Nanobody recognition of a helix and its neighboring strands

The site posed a problem of mixed chemistry. On the target, a pyridoxamine 5'-phosphate oxidase N-terminal domain-containing protein from a Cloacimonadota bacterium, a helical segment displayed aromatic rings among charged side chains, beside strands bearing aliphatic and hydroxyl groups. A binder had to cover the nonpolar surface while accommodating polar groups that would otherwise face water.

Target sequence: MTRELKKEIWSYFKDTNIVYLATSANNKPAVRPVTLIFHQDRFFIATGNKDAKIKQIKINNNIEFCLSISDGKNGGYIRGFGQAIFNEDIPTKKEIMDVFEYIKHFWKEPDDPGYILLEIKLAEIEYMKIGKMFARREKI

Starting nanobody (VHH, 116 residues): EVQLVESGGGLVQAGGSLRLSCAASGSIFDIFAMGWYRQAPGKQRVVVASILESGEIKYSNSVKGRFTISRDNAKNTVYLQMNSLKPEDTAVYYCWLMLTATKTYWGQGTQVTVSS

A model of the two together, with the target as the first chain:
């Protein structure tokens, strides 16, 4: 993927994004909306340790997310493919909690055992540019 | 400027129900997150329920199965349906909202009193 194309695709990610996250475990797919954090070119999901997706990711950490994009008239999308990695580094969990205050309304401390920080490591992107007929697939 | 107006508090018998409402007013905006805290006399303010724009919800353990948080995005309003109320639920209930992931706005609070 060229620097120019990566810059274009990455420009669609805000600090937080509603995406649809797909997981799979025991040959059963599951999908749900999540808040995808984009911080310093890294992708995170803050979630609860008893959430169904955590059980699924522990079995199979391969994931896909889909971000819908639009200019108000026409649509497109960005599909990210990769792995969800448990980030257990307390300084990182604290930084994300401090920057994204909403997390404090769910978990009080960065070392709360209920607070799970997933880091999404992307390997591939599928990009349907707004108004285009065909998607393109790009390795990262 | 954002203002939060809470309503629906009051006095209720144990086992009864109340529905709290919190309406956000001001500029037209997208709401990232909303929720409720409560503060019993002499205690710290604690989480009751939180809801994200993604639809993710968390309840405190003390209210799970009895309280339901919901929102009406068209009215910029969050609700707390409180069923099977106990005297321990007596508190001032504060709504909060976030327009972005980084800043919380707070309501003034509404009193809920549950008599035995």
């Amino acid at each position: 993927m060229t620097r120019e194309l990566k810059k274009e695709i990455w420009s669609y990610f805000k600090d937080t994004n509603i995406v649809y996250l797909a997981t799979s475990a025991n040959n059963k797919p599951a999908v749900r909306p999540v808040t995808l954090i984009f911080h310093q070119d890294r992708f995170f999901i803050a979630t609860g340790n008893k959430d169904a997706k955590i059980k699924q990711i522990k079995i199979n950490n391969n994931i896909e997310f889909c971000l819908s994009i639009s200019d108000g008239k026409n649509g497109g999308y960005i599909r990210g493919f990769g792995q969800a990695i448990f980030n257990e580094d307390i300084p990182t969990k604290k930084e994300i909690m401090d920057v994204f205050e909403y997390i404090k309304h769910f978990w009080k401390e960065p070392d709360d055992p209920g607070y799970i920080l997933l880091e999404i490591k992307l390997a591939e992107i599928e990009y349907m540019k707004i108004g285009k007929m065909f998607a393109r697939r790009e390795k990262i | 400027e954002v203002q939060l107006v809470e309503s629906g508090g009051g006095l209720v018998q144990a086992g009864g129900s109340l529905r709290l409402s919190c309406a956000a007013s001001g500029s037209i905006f997208d709401i990232f997150a909303m929720g409720w805290y409560r503060q019993a006399p002499g205690k710290q303010r604690v989480v009751v329920a939180s809801i994200l724009e993604s639809g993710e919800i968390k309840y405190s353990n003390s209210v799970k199965g009895r309280f339901t948080i919901s929102r009406d995005n068209a009215k910029n309003t969050v609700y707390l349906q409180m069923n099977s109320l106990k005297p321990e639920d007596t508190a001032v209930y504060y709504c909060w909202l976030m327009l972005t992931a980084t800043k919380t706005y707070w309501g003034q609070g509404t009193q809920v009193t549950v008599s035995s």

Nothing was measured: the complexes were predicted, and each effect on binding was inferred from how the modelled interface scored. Numbering is sequential along each chain and follows no antibody scheme. Residues belong to the nanobody unless assigned to the target. Each mutant was made from and compared with the baseline, the best design up to that point.

1. T102K, in CDR3, was computed to be favorable. Threonine had only grazed target V99 and E101, whereas lysine lay against target D15, V99 and F100 and formed a salt bridge with the aspartate. Its long, flexible chain probably supplied both nonpolar contact and the reach to pair charges. T102K entered the baseline.

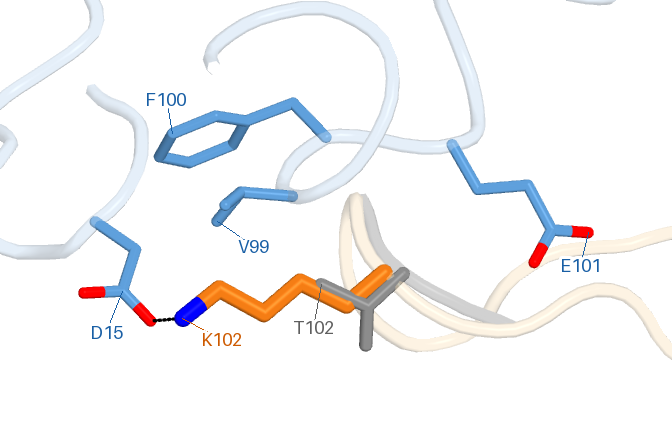
T102K, with the old side chain in gray, the new one in orange, and target D15, V99, F100 and E101 in blue. Each close-up shows one of several predicted models, with close polar atoms joined by dashes; the text goes by what most predictions agree on, which may be fewer bonds.

2. T104N, also in CDR3, was far inferior by the score and was discarded. Threonine had hydrogen-bonded to target E101 and H105 while resting against the histidine. Asparagine kept only the histidine hydrogen bond, and K102 lost its packing against target D15 and F100. An amide apparently could not reproduce threonine's compact pairing of hydroxyl and methyl groups.

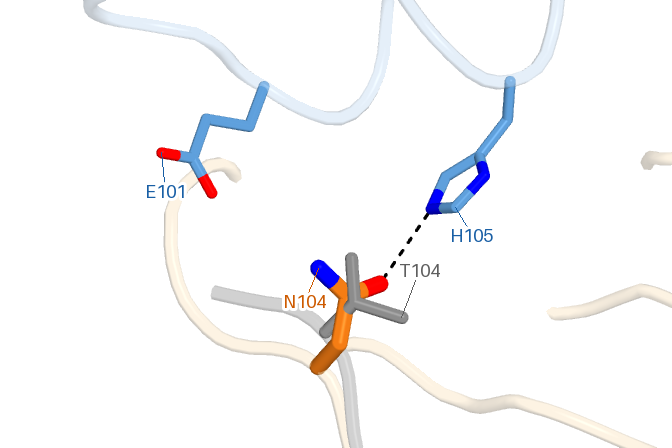
T104N beside target E101 and H105.

3. In CDR2, E53D was superior by the score and was carried forward with T102K. Both acids lay against target I18, but with aspartate in place the neighboring S54 reached that isoleucine too. Removing one methylene without changing the charge may have let the loop settle more closely onto the strand.

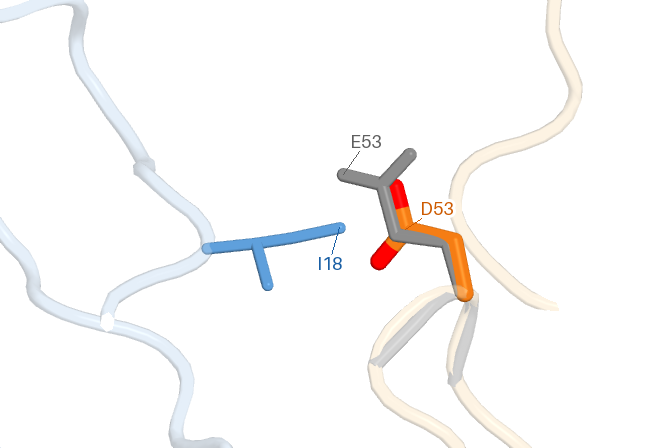
E53D beside target I18.

4. K102R left the score essentially unchanged, so lysine stayed. Arginine preserved the salt bridge from CDR3 to target D15 but gave up the packing against target D15, V99 and F100. The tie suggested that charge pairing mattered more here than the exact path of the side chain.

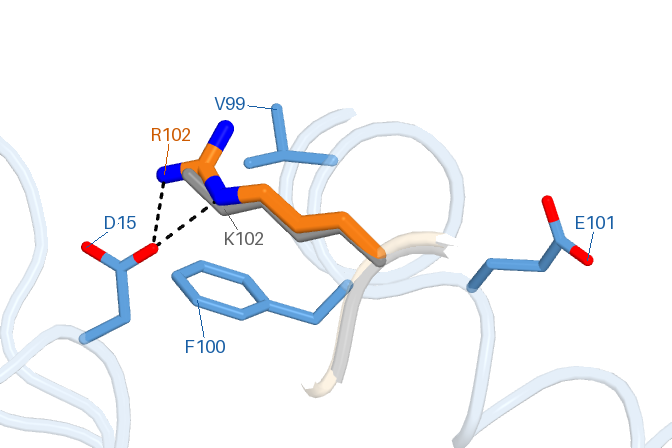
K102R with target D15, V99, F100 and E101.

5. W96T, at the base of CDR3, was computed to be strongly unfavorable and was not kept. The indole had rested on target H105, which threonine scarcely reached. Although M98 gained contact with that histidine, Y37 and S50 lost their hydrogen bonds to it and W106 lost its packing. The large ring seemed to organize a whole pocket.

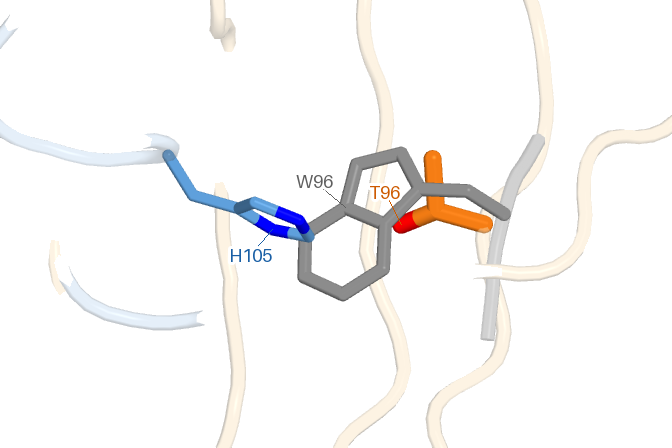
W96T next to target H105.

6. The CDR2 replacement L52Y proved far inferior by the score, and leucine remained. It had nestled against target Y102 and F106, but the tyrosine mutant could not be placed reliably, leaving its contacts unknown. A longer, rigid ring with a polar tip may have been too much for the space beside those aromatics.

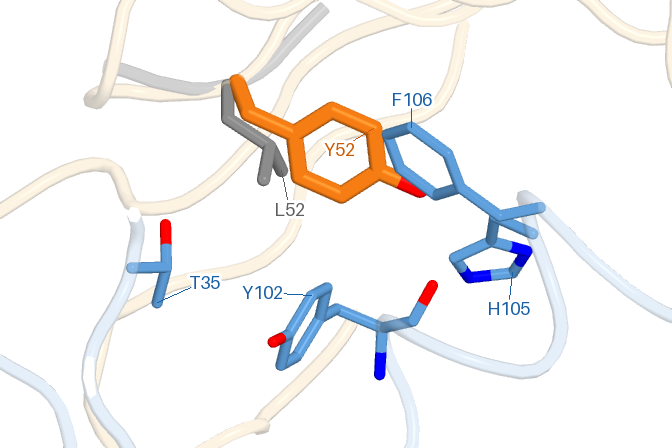
L52Y laid onto the earlier design's pose, with target T35, Y102, H105 and F106.

7. For T104S, the computed effect was strongly unfavorable, and the baseline stood. Serine still hydrogen-bonded to target H105, but the packing on that residue and the bond to target E101 disappeared, as did contact between K58 and target W107. Since serine lacks only threonine's methyl group, that group probably both filled space and oriented the hydroxyl.

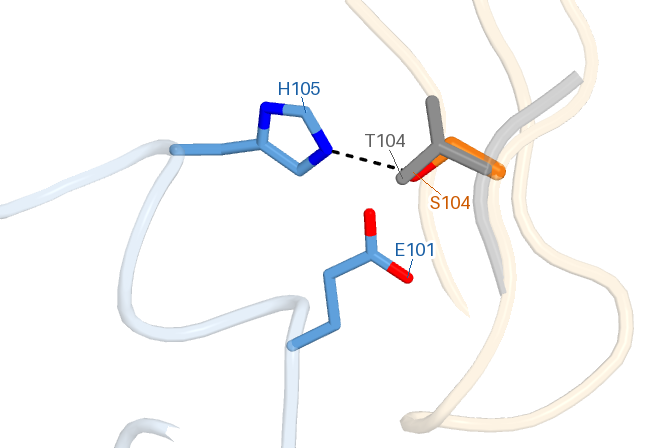
T104S with target E101 and H105.

8. K102Y was markedly inferior by the score and was set aside. Tyrosine lacked the positive charge that had paired with target D15, and the prediction gave no trustworthy arrangement of the complex. The starting threonine had also been uncharged, so aromatic bulk may have imposed a further cost.

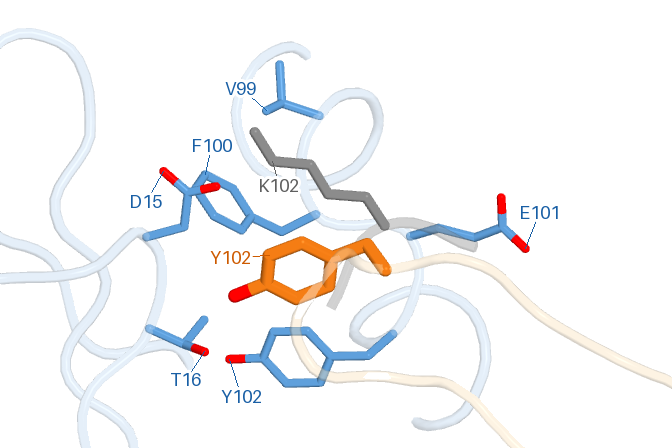
K102Y superimposed on the earlier design's pose, near target D15, T16, V99, F100, E101 and Y102.

9. T104D was computed to be unfavorable, and threonine was retained. Aspartate held a hydrogen bond to target H105 but neither packed against it nor bonded to target E101, and K102 lost its packing on target D15. A carboxylate is generally a poor partner for glutamate. The contacts did not explain why the penalty was smaller than for asparagine or serine.

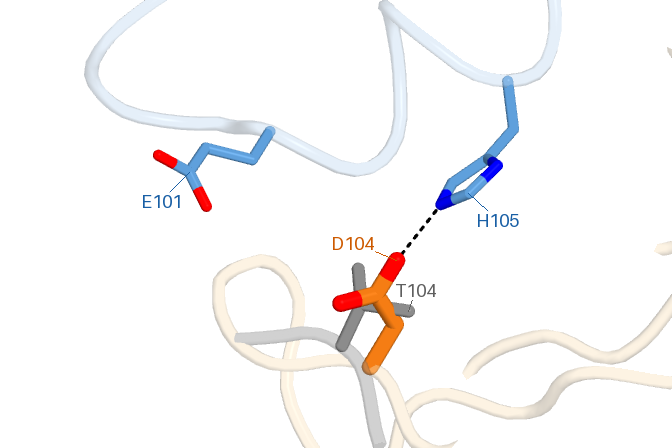
T104D alongside target E101 and H105.

10. With L52R, the design was far inferior by the score, and the baseline was unchanged. No dependable binding geometry emerged to compare with leucine's fit against target Y102 and F106. Together with the tyrosine result, this suggested a preference for a nonpolar side chain of moderate size.

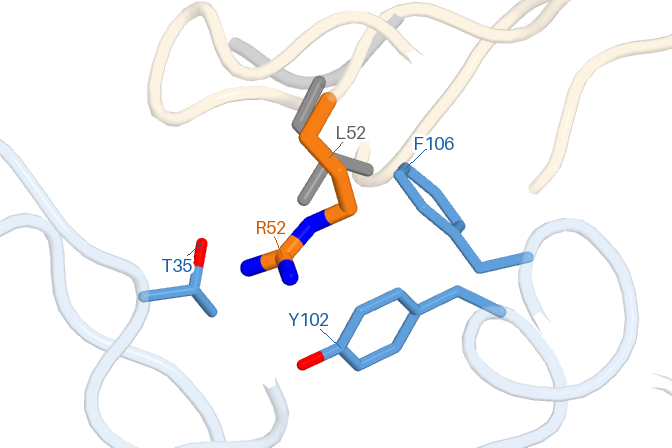
L52R laid onto the earlier design's pose, with target T35, Y102 and F106.

11. A101H, in CDR3, was computed to be roughly neutral and was not adopted. Histidine preserved alanine's main-chain hydrogen bonds to target E101 and Y102 and its packing on the tyrosine. It added contact with target D15, T16 and F100, plus hydrogen bonds to target D15 and the backbone of target V99. Meanwhile K102 lost its salt bridge and its packing on target D15 and V99. The two neighbors apparently competed for one patch.

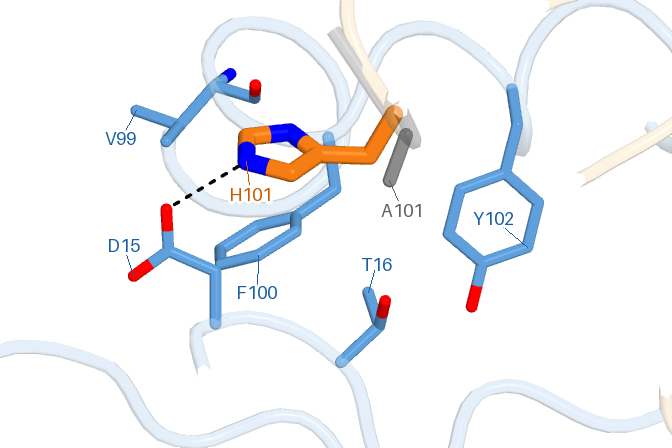
A101H among target D15, T16, V99, F100 and Y102.

12. In CDR1, F32S was computed to be highly unfavorable and was dropped. Phenylalanine had spanned target T16, T35 and Y102, linking the strands and the helix. The mutant's placement was too uncertain to assign contacts, but a small polar serine would be unlikely to cover the same surface.

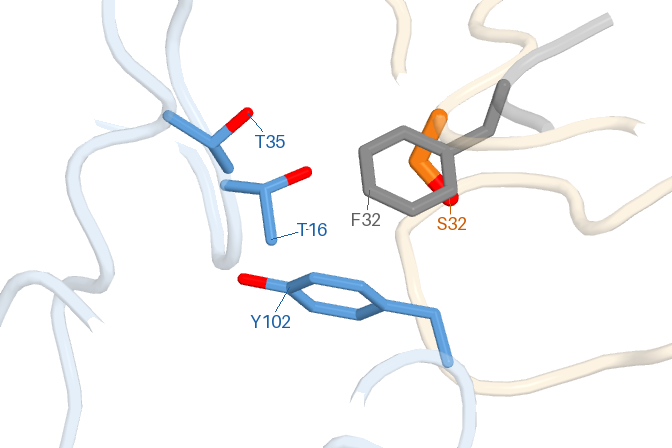
F32S with target T16, T35 and Y102.

13. K102I came out far inferior by the score, leaving lysine in place. This complex could not be modelled with confidence either. Isoleucine offered hydrocarbon for target V99 and F100 but no charge for target D15, and its branched bulk may have fitted poorly where slender lysine and arginine had been accommodated.

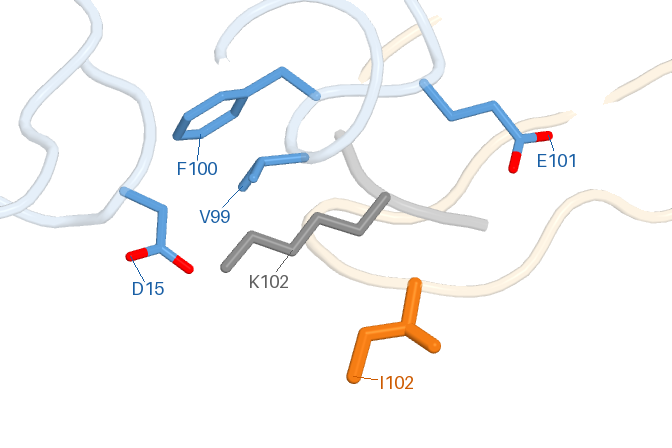
K102I overlaid on the earlier design's pose, with target D15, V99, F100 and E101.

14. S50M, in CDR2, was inferior by the score and was not retained. Both side chains touched target F106, but methionine could not make serine's hydrogen bond to the backbone of target H105. L52 also lost contact with target F106, suggesting that the longer side chain intruded on its neighbor.

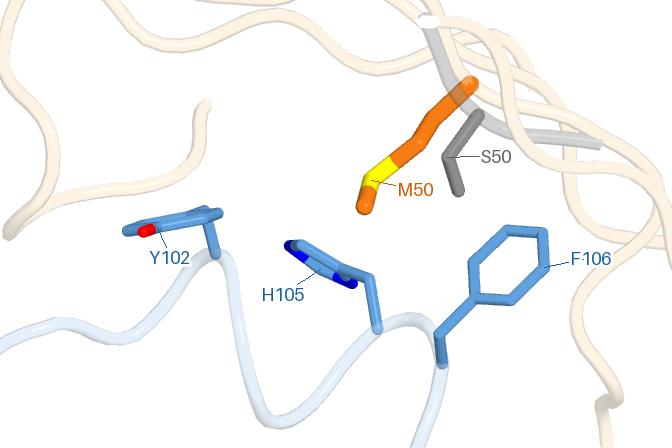
S50M near target Y102, H105 and F106.

15. K58G, also in CDR2, was computed to be favorable and joined T102K and E53D in the baseline. Lysine had lain against target F106 and W107 and hydrogen-bonded to the phenylalanine's backbone, while glycine made only glancing contact with target F106. These losses did not account for the improvement. Relief of crowding or greater backbone freedom remained conjectures.

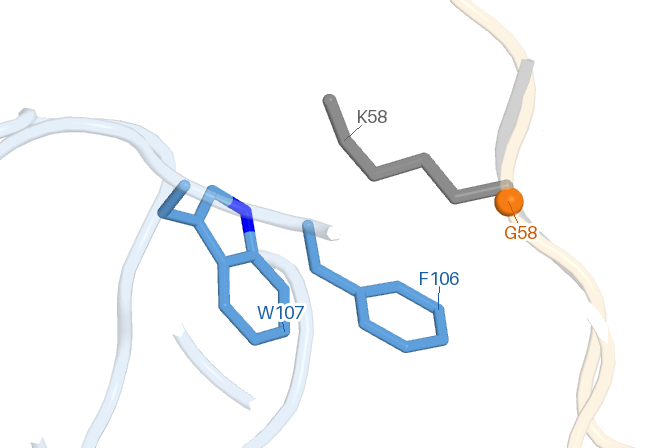
K58G beside target F106 and W107.

16. At the same position, G58P was greatly inferior by the score, so glycine stayed. Proline restored packing against target F106, but S50 lost its bond to the backbone of target H105, S54 its contact with target I18, and E56 its contact with target V34. Proline's constrained backbone may have shifted CDR2 as a whole.

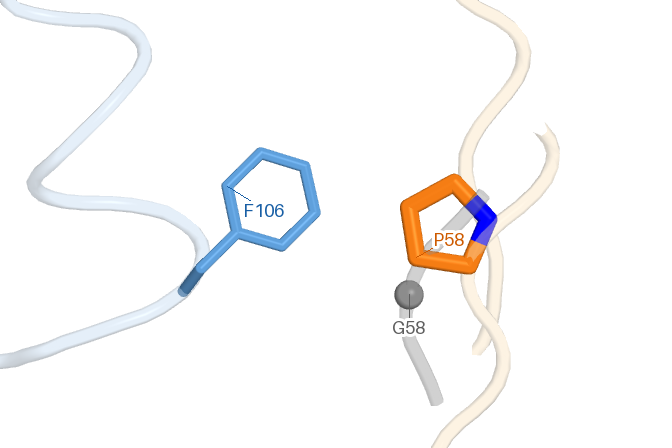
G58P next to target F106.

17. T104R was computed to be strongly unfavorable and was rejected. Like threonine, arginine hydrogen-bonded to and packed against target H105, and it replaced the hydrogen bonds to target E101 with a salt bridge. S54 also gained contacts with target V34 and T35. However, S50 and A101 lost their bonds to the target backbone at H105 and Y102, respectively, and M98 came away from target E101. Accommodating the long side chain probably disturbed the fit along the helix.

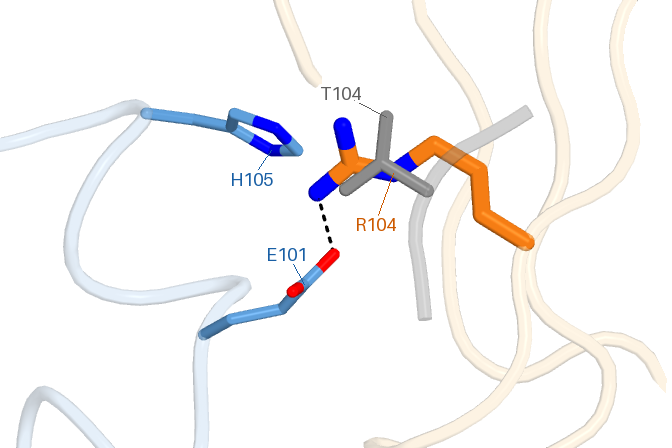
T104R with target E101 and H105.

The best design was E53D+K58G+T102K. It was far superior to the starting nanobody by the score, and its interface was predicted with confidence.

Final sequence: EVQLVESGGGLVQAGGSLRLSCAASGSIFDIFAMGWYRQAPGKQRVVVASILDSGEIGYSNSVKGRFTISRDNAKNTVYLQMNSLKPEDTAVYYCWLMLTAKKTYWGQGTQVTVSS

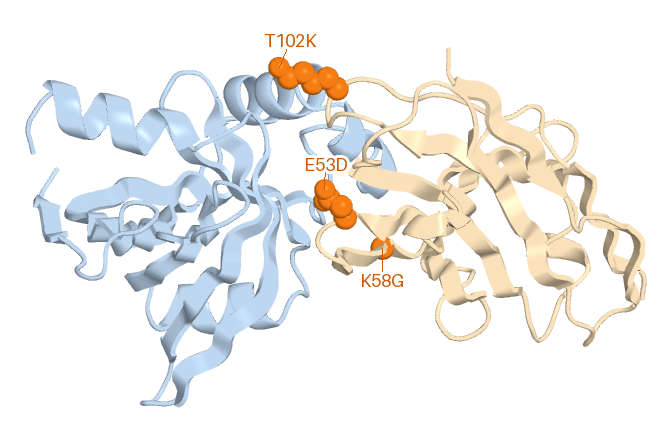
The whole final complex, with the target in pale blue, the nanobody in pale orange, and the side chains that differ from the start as orange spheres.

The predictions favored a binder that closely enclosed target H105, using framework Y37, V47 and W106 together with W96 and T104 of CDR3. Position 96 appeared to need a large aromatic side chain, and position 50 a small hydrogen-bond donor for the target backbone. At position 104, threonine's short, branched alcohol linked target E101 and H105 and was preferred to every alternative tried. Nonpolar coverage came from the ring of F32 over target T16, T35 and Y102, and from the medium-sized L52 against target Y102 and F106, while A101 bonded to the target through its main chain.

Around this core, the models favored a flexible cation at position 102 facing target D15, the shorter acid at 53, and glycine at 58. They disfavored small polar residues at 32 or 96, larger side chains at 50 or 52, bulky uncharged residues at 102, and proline at 58. Added contacts brought no predicted gain in binding when they came at the expense of the hydrogen bonds or the salt bridge made by other nanobody residues.